# Mutations in a minibinder against a Verrucomicrobiae response regulator receiver protein

The target is a response regulator receiver protein from Verrucomicrobiae, possibly a single domain of it.

Target sequence: MMRPRILIVDDEPDIVELVSFNLRAEGYEVVTASNGLDAVTQANSLIPDLIVLDLMLPEMDGLSVCELLHRFPTTARIPIIMLTAWTSELSRLIGLDYGAEDYMTKPFSPRELVLRVKKTLQAHPARPDGNQLN

Starting binder sequence: DKKEDFKEMLKVFAKSMNGMLRVMLEAEKNGDSKEGRKKMKKKVDEFDKKMKKLAEKYPDFDYETYKIMKDVNKSFYNRFIDVLERKAKKQ

Predicted complex (target, then binder):
Amino acid sequence: MMRPRILIVDDEPDIVELVSFNLRAEGYEVVTASNGLDAVTQANSLIPDLIVLDLMLPEMDGLSVCELLHRFPTTARIPIIMLTAWTSELSRLIGLDYGAEDYMTKPFSPRELVLRVKKTLQAHPARPDGNQLN
Amino acid sequence: DKKEDFKEMLKVFAKSMNGMLRVMLEAEKNGDSKEGRKKMKKKVDEFDKKMKKLAEKYPDFDYETYKIMKDVNKSFYNRFIDVLERKAKKQ
Repeated sequence: MMRPRILIVDDEPDIVELVSFNLRAEGYEVVTASNGLDAVTQANSLIPDLIVLDLMLPEMDGLSVCELLHRFPTTARIPIIMLTAWTSELSRLIGLDYGAEDYMTKPFSPRELVLRVKKTLQAHPARPDGNQLN
Repeated sequence: DKKEDFKEMLKVFAKSMNGMLRVMLEAEKNGDSKEGRKKMKKKVDEFDKKMKKLAEKYPDFDYETYKIMKDVNKSFYNRFIDVLERKAKKQ
């Protein structure tokens, strides 16, 4: 019984509750972090199958989390979906395309989020443990 | 010991990155890109100083992780400086 594990990183409790409820209803295991430092620590410890990541986080911003995780060999392959409330101009100026797999704006549809999570996991199947190489 | 140096490095890294982001947002709002660039460089210099102190503190300091964090820090600095310079030219 291998449930995909989703790490949800957001400091807004209502968002975490909404996303967690919808993802668990689809059969996913959900773990949460409320700040960027905890997100990096948990991603390295748990190696989730996918991360849903808010951009504006206490302690460490989501851009930094995304870039750092993609540089660590152990977490580099984990797909990340960004959630952001930033305007499109600010996003362009800062260059949000730091290797996130996808991103959505707040407010968002929980049904659309679930669909994007499902599609992303299908595109990134888990690698067999042990003998990989290259 | 490895867990402790990683946690301390992560805190130093996060403070520098969060500080640069806040400087960038403030400079964009106020239109003062020259002061923003000075503050950005100060954040990078503080990151470098603190990381060197951590390297002296831990006998088995994780230089590989340090290199990764330093490269990310420099990449963000360069990106934010580019944004500030483009903003100044549009005035």

Every structure and effect described here is computed, and none rests on a binding measurement.

## 1. Position 76

With asparagine in place of the binder's Phe76, predicted binding is reduced. Phenylalanine, on helix 3, packs against the target's Leu63, Glu67 and Tyr98; asparagine keeps only Tyr98, adding a hydrogen bond. That bond and a new salt bridge from binder Arg79 to Glu67 apparently cannot compensate for the missing ring. The starting design remains the reference.

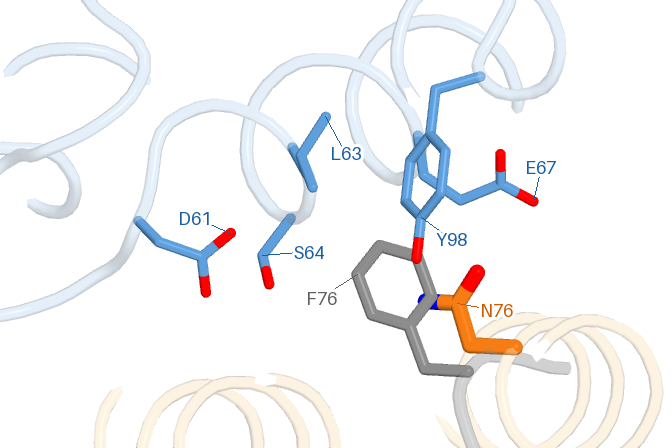
Asparagine in place of Phe76 near Leu63, Glu67 and Tyr98, with the old side chain gray, the new one orange and target residues blue. These views use one predicted model apiece and draw its polar contacts as dashes; the text counts only contacts that most of the models share.

## 2. Position 76

Histidine in place of Phe76 improves predicted binding. Like asparagine, it packs on the target's Tyr98 and hydrogen-bonds to it, while losing Leu63 and Glu67 in this model. Combining a polar group with a flat ring may be its advantage. This mutant becomes the reference.

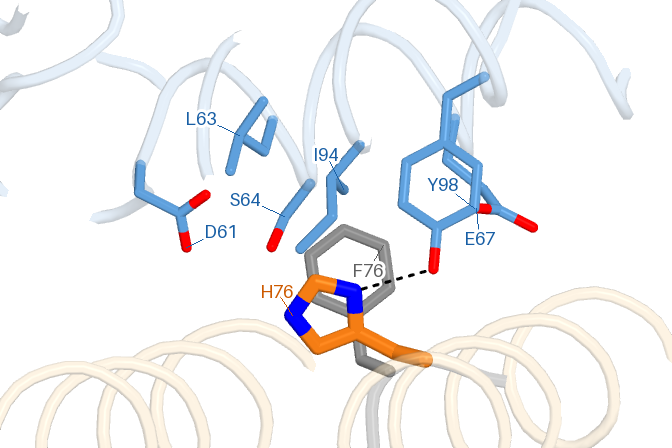
Histidine in place of Phe76, with target Leu63, Glu67 and Tyr98.

## 3. Position 21

Predicted binding is improved by phenylalanine in place of Leu21, on helix 1. Leucine touches the target's Asp61 and Trp86, and the larger ring also reaches Met56 and Leu63, while binder Ala14 gains Leu37. The broader hydrophobic packing seems to outweigh the loss of binder Asn18's hydrogen bonds to the Glu59 and Asp61 backbone. Phe21 is carried forward.

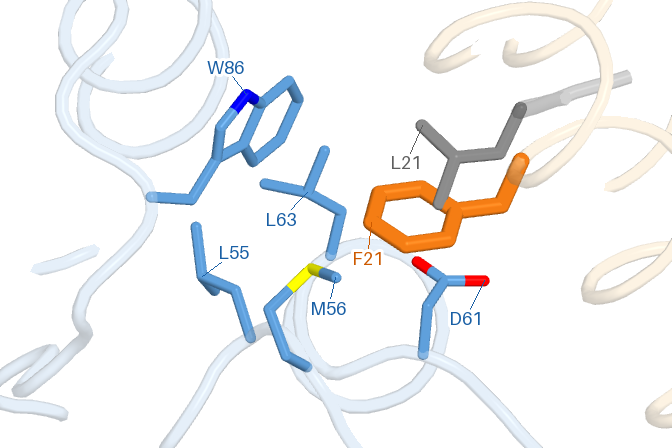
Phenylalanine in place of Leu21, with target Met56, Asp61, Leu63 and Trp86.

## 4. Position 71

Glutamate in place of the binder's Asp71 leaves predicted binding essentially unchanged. Aspartate only grazes the target's Arg71, whereas the longer glutamate forms a salt bridge with it. Competition from water may make this pair worth little. The reference keeps aspartate.

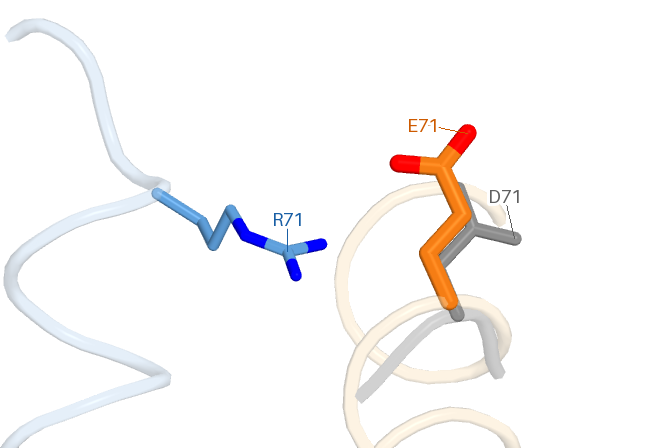
Glutamate in place of binder Asp71, beside target Arg71.

## 5. Position 68

With tyrosine in place of Ile68, predicted binding is greatly reduced. Isoleucine rests against the target's Arg71 and Phe72, but the mutant cannot be placed reliably on the target. The ring may be too bulky, although no contacts are available to confirm this. Ile68 stays.

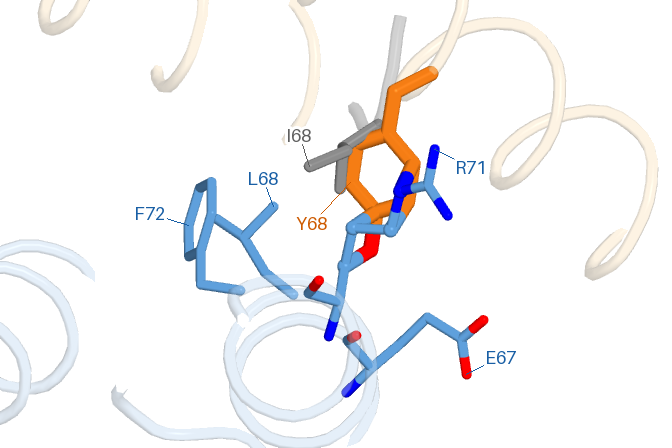
Tyrosine in place of Ile68, with target Arg71 and Phe72.

## 6. Position 13

Tyrosine in place of Phe13 reduces predicted binding. Both rings contact the target's Met60 and Leu68, and tyrosine adds packing on Ser64 and a hydrogen bond to its backbone. However, binder Val72 loses Leu68, suggesting that accommodating the hydroxyl disturbs neighboring packing. The mutation is dropped.

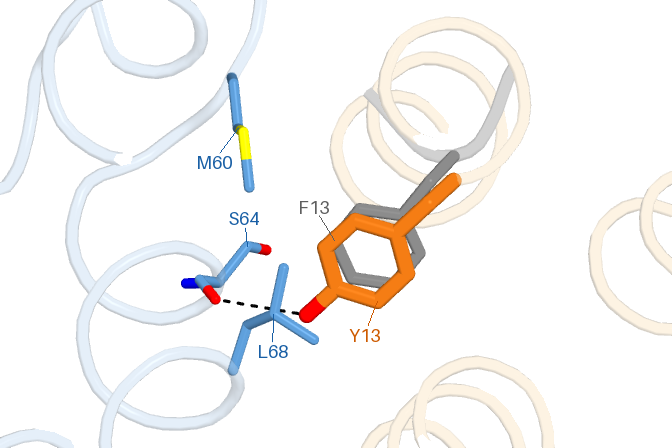
Tyrosine in place of Phe13, with target Met60, Ser64 and Leu68.

## 7. Positions 75, 79 and 80

This mutant has phenylalanine in place of Ser75, lysine in place of Arg79 and tyrosine in place of Phe80, and its predicted binding is improved. Phe75 trades serine's hydrogen bond to the target's Glu67 for packing on Glu67 and Tyr98. Lys79 retains arginine's contact with Tyr98 and adds a salt bridge to Asp97. Tyr80 lies against Ile94, where the reference's phenylalanine has no persistent contact. Any of these could contribute, and all three enter the reference.

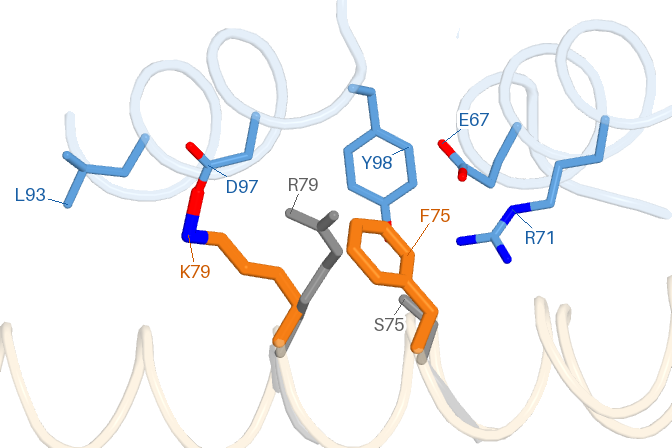
Phenylalanine in place of Ser75 and lysine in place of Arg79, with target Glu67, Asp97 and Tyr98.

## 8. Position 13

In the updated reference, tyrosine in place of Phe13 greatly reduces predicted binding. It again keeps the target's Met60 and Leu68 and bonds to the Ser64 backbone. This time binder Glu28, His76 and Tyr80 lose their packing on Ser88, Glu67 and Ile94, respectively, so the hydroxyl may shift the binder as a whole. Phe13 is retained.

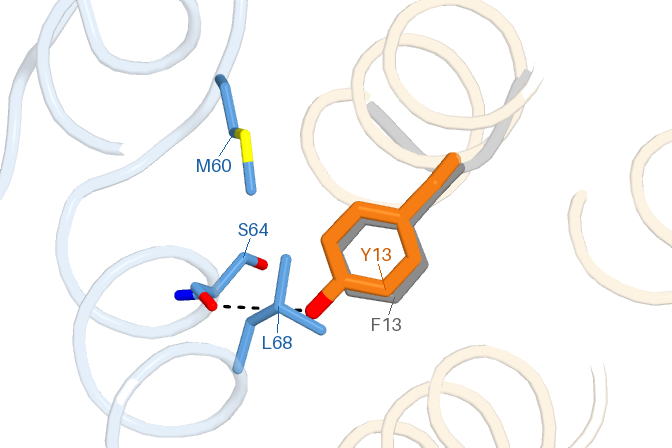
Tyrosine in place of Phe13, beside target Met60, Ser64 and Leu68.

## 9. Position 25

Predicted binding is about the same with isoleucine in place of Leu25. Both isomers pack on the target's Met56 and Trp86, so this patch appears indifferent to where the side chain branches. Leucine remains.

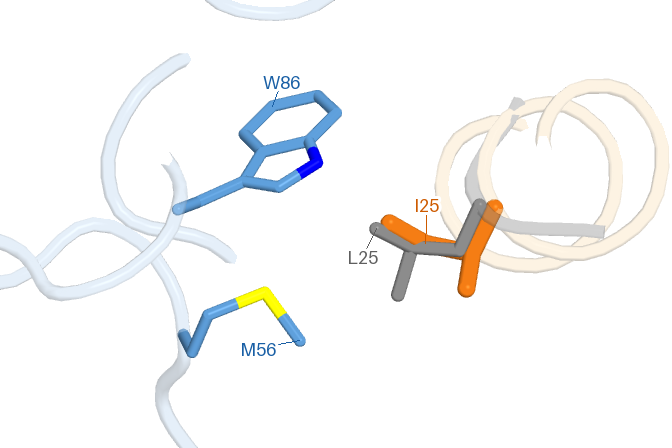
Isoleucine in place of Leu25, with target Met56 and Trp86.

## 10. Positions 15, 17 and 78

Serine in place of Lys15, alanine in place of Met17 and aspartate in place of Asn78 together leave predicted binding essentially unchanged. Positions 15 and 78 make no lasting target contact before or after. Alanine gives up most of methionine's packing on the target's Ser64, but binder Phe13 gains that contact, perhaps compensating. None is adopted.

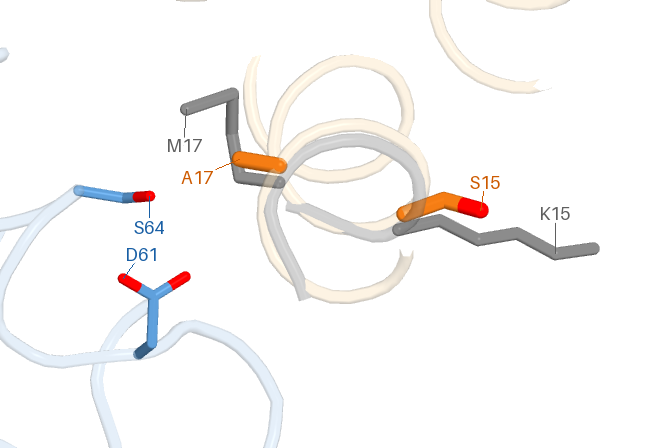
Alanine in place of Met17 and serine in place of Lys15, with target Asp61 and Ser64.

## 11. Positions 10, 75 and 80

Combining phenylalanine in place of Leu10, glutamine in place of Phe75 and isoleucine in place of Tyr80 greatly reduces predicted binding. Phe10 keeps the target's Leu37 but exchanges Val40 for Gly36 and Met60. Gln75 loses the ring's packing on Glu67 and Tyr98, and Ile80 leaves Ile94. Either a poorer fit on helix 1 or thinner packing on helix 3 could be responsible. The reference stands.

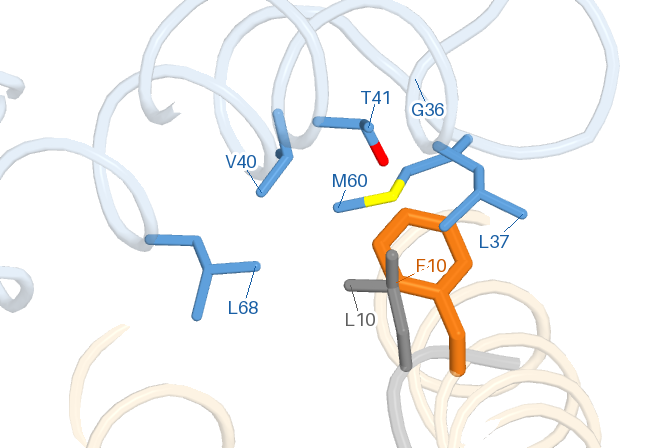
Phenylalanine in place of Leu10, with target Gly36, Leu37, Val40 and Met60.

## 12. Positions 21, 71 and 75

Predicted binding is greatly reduced with histidine in place of Phe21, glutamine in place of Asp71 and tyrosine in place of Phe75. His21 keeps the target's Trp86 but loses Met56, Asp61 and Leu63. Gln71, like aspartate, merely brushes target Arg71. Tyr75 keeps Tyr98, loses Glu67 and hydrogen-bonds to Asp97. Lost hydrophobic packing at position 21 is a plausible cause, though not isolated here. All three are discarded.

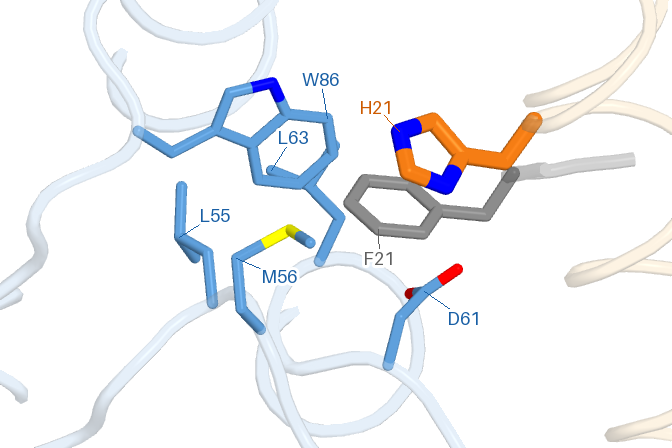
Histidine in place of Phe21, with target Met56, Leu63 and Trp86.

## 13. Positions 11, 68 and 79

With proline in place of Lys11, alanine in place of Ile68 and tyrosine in place of Lys79, predicted binding is much reduced. Position 11 hardly reaches the target's Leu37 in either form, but proline can distort a helix. Ala68 retains little contact with target Arg71 and Phe72. Tyr79 swaps the Asp97 salt bridge for a hydrogen bond and moves from Tyr98 to Ile94, which binder Tyr80 loses. These possible costs cannot be separated, and the reference is kept.

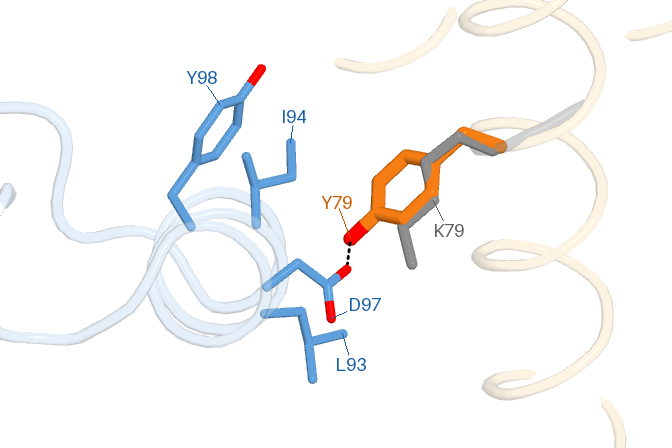
Tyrosine in place of Lys79, with target Ile94, Asp97 and Tyr98.

## 14. Position 10

Isoleucine in place of Leu10 greatly reduces predicted binding. It still touches the target's Leu37 but exchanges Val40 for Met60, as phenylalanine does in mutant 11. Leucine's shape may be needed to reach Val40, although this modest contact change does not fully explain so large an effect. Leu10 stays.

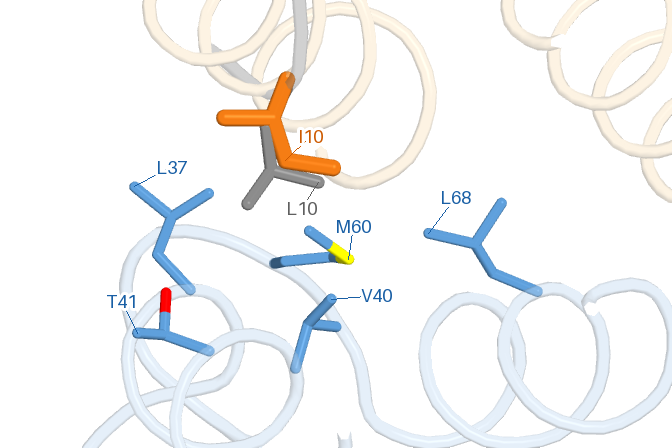
Isoleucine in place of Leu10, with target Leu37, Val40 and Met60.

## 15. Positions 14, 18 and 42

Glycine in place of Ala14, leucine in place of Asn18 and glutamate in place of Lys42 leave predicted binding about the same. Glycine loses most of alanine's packing on the target's Leu37 and Met60, while Leu18 keeps Glu59 and adds Asp61, so the two may offset each other. Position 42, on helix 2, has no stable target contact with either charge. None is carried forward.

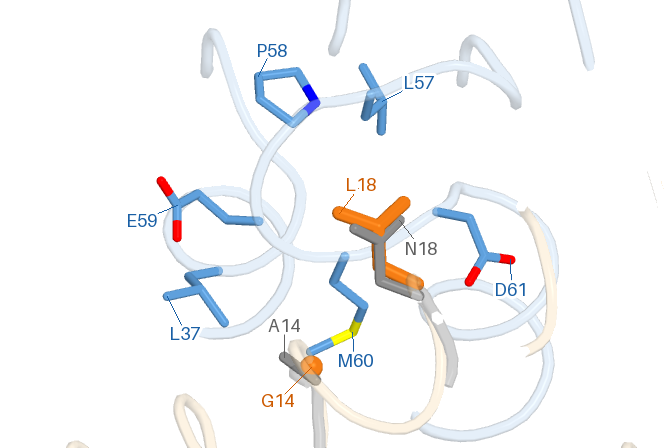
Leucine in place of Asn18 and glycine in place of Ala14, with target Leu37, Glu59, Met60 and Asp61.

## 16. Positions 79, 83 and 87

Asparagine in place of Lys79, with methionine in place of both Val83 and Lys87, reduces predicted binding. Asn79 touches the target's Leu96 and hydrogen-bonds to Tyr98, but the Asp97 salt bridge disappears, as does binder His76's bond to Tyr98. Met83 keeps Leu93 while exchanging Leu90 and Ile94 for Glu89, and position 87 loses its faint contact with Leu90. Weaker charge pairing and hydrophobic packing may both contribute. The reference is retained.

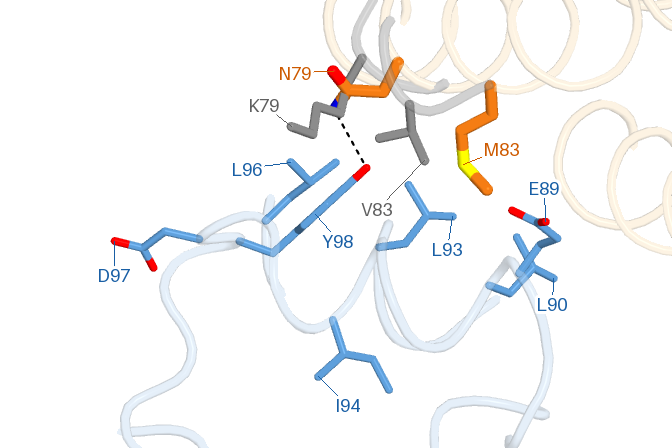
Asparagine in place of Lys79 and methionine in place of Val83, with target Leu90, Leu93, Ile94, Asp97 and Tyr98.

## The final design and what the target favors

The best design is mutant 7, carrying Phe21, Phe75, His76, Lys79 and Tyr80. Its interface is modelled with confidence, and its predicted binding is greatly improved over the start.

Final binder sequence: DKKEDFKEMLKVFAKSMNGMFRVMLEAEKNGDSKEGRKKMKKKVDEFDKKMKKLAEKYPDFDYETYKIMKDVNKFHYNKYIDVLERKAKKQ

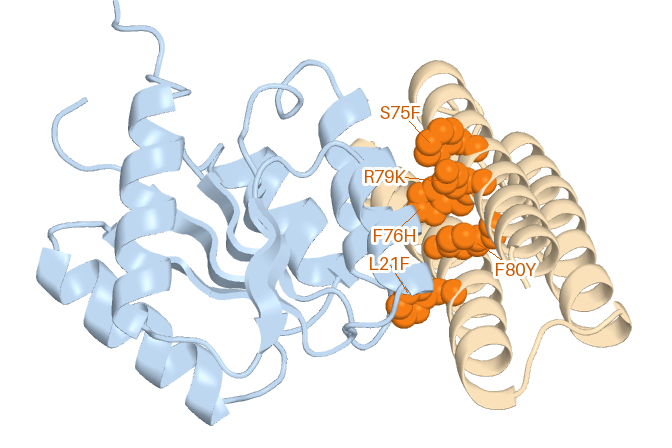
The final complex, with the target pale blue, the binder pale orange and side chains differing from the start as orange spheres.

On binder helix 1, the predictions favor closely fitted hydrophobic side chains: leucine at 10 against the target's Leu37 and Val40, phenylalanine at 13 against Met60 and Leu68, and phenylalanine at 21 against Met56, Leu63 and Trp86. Position 25 accepts leucine or isoleucine.

On helix 3, they favor isoleucine at 68 against the target's Arg71 and Phe72, and histidine at 76, which bonds to Tyr98 and in the final model also packs on Leu63, Ser64 and Glu67. Phe75 on target Tyr98, Lys79 paired with Asp97 and Tyr80 on Ile94 are supported as a group. Binder Val83 covers Leu90, Leu93 and Ile94, but is never varied alone.

The predictions argue against isoleucine at 10, tyrosine at 13 or 68, and asparagine at 76. Here, an added hydrogen bond or salt bridge does not by itself improve predicted binding, and the favored designs preserve their hydrophobic packing alongside any polar contacts.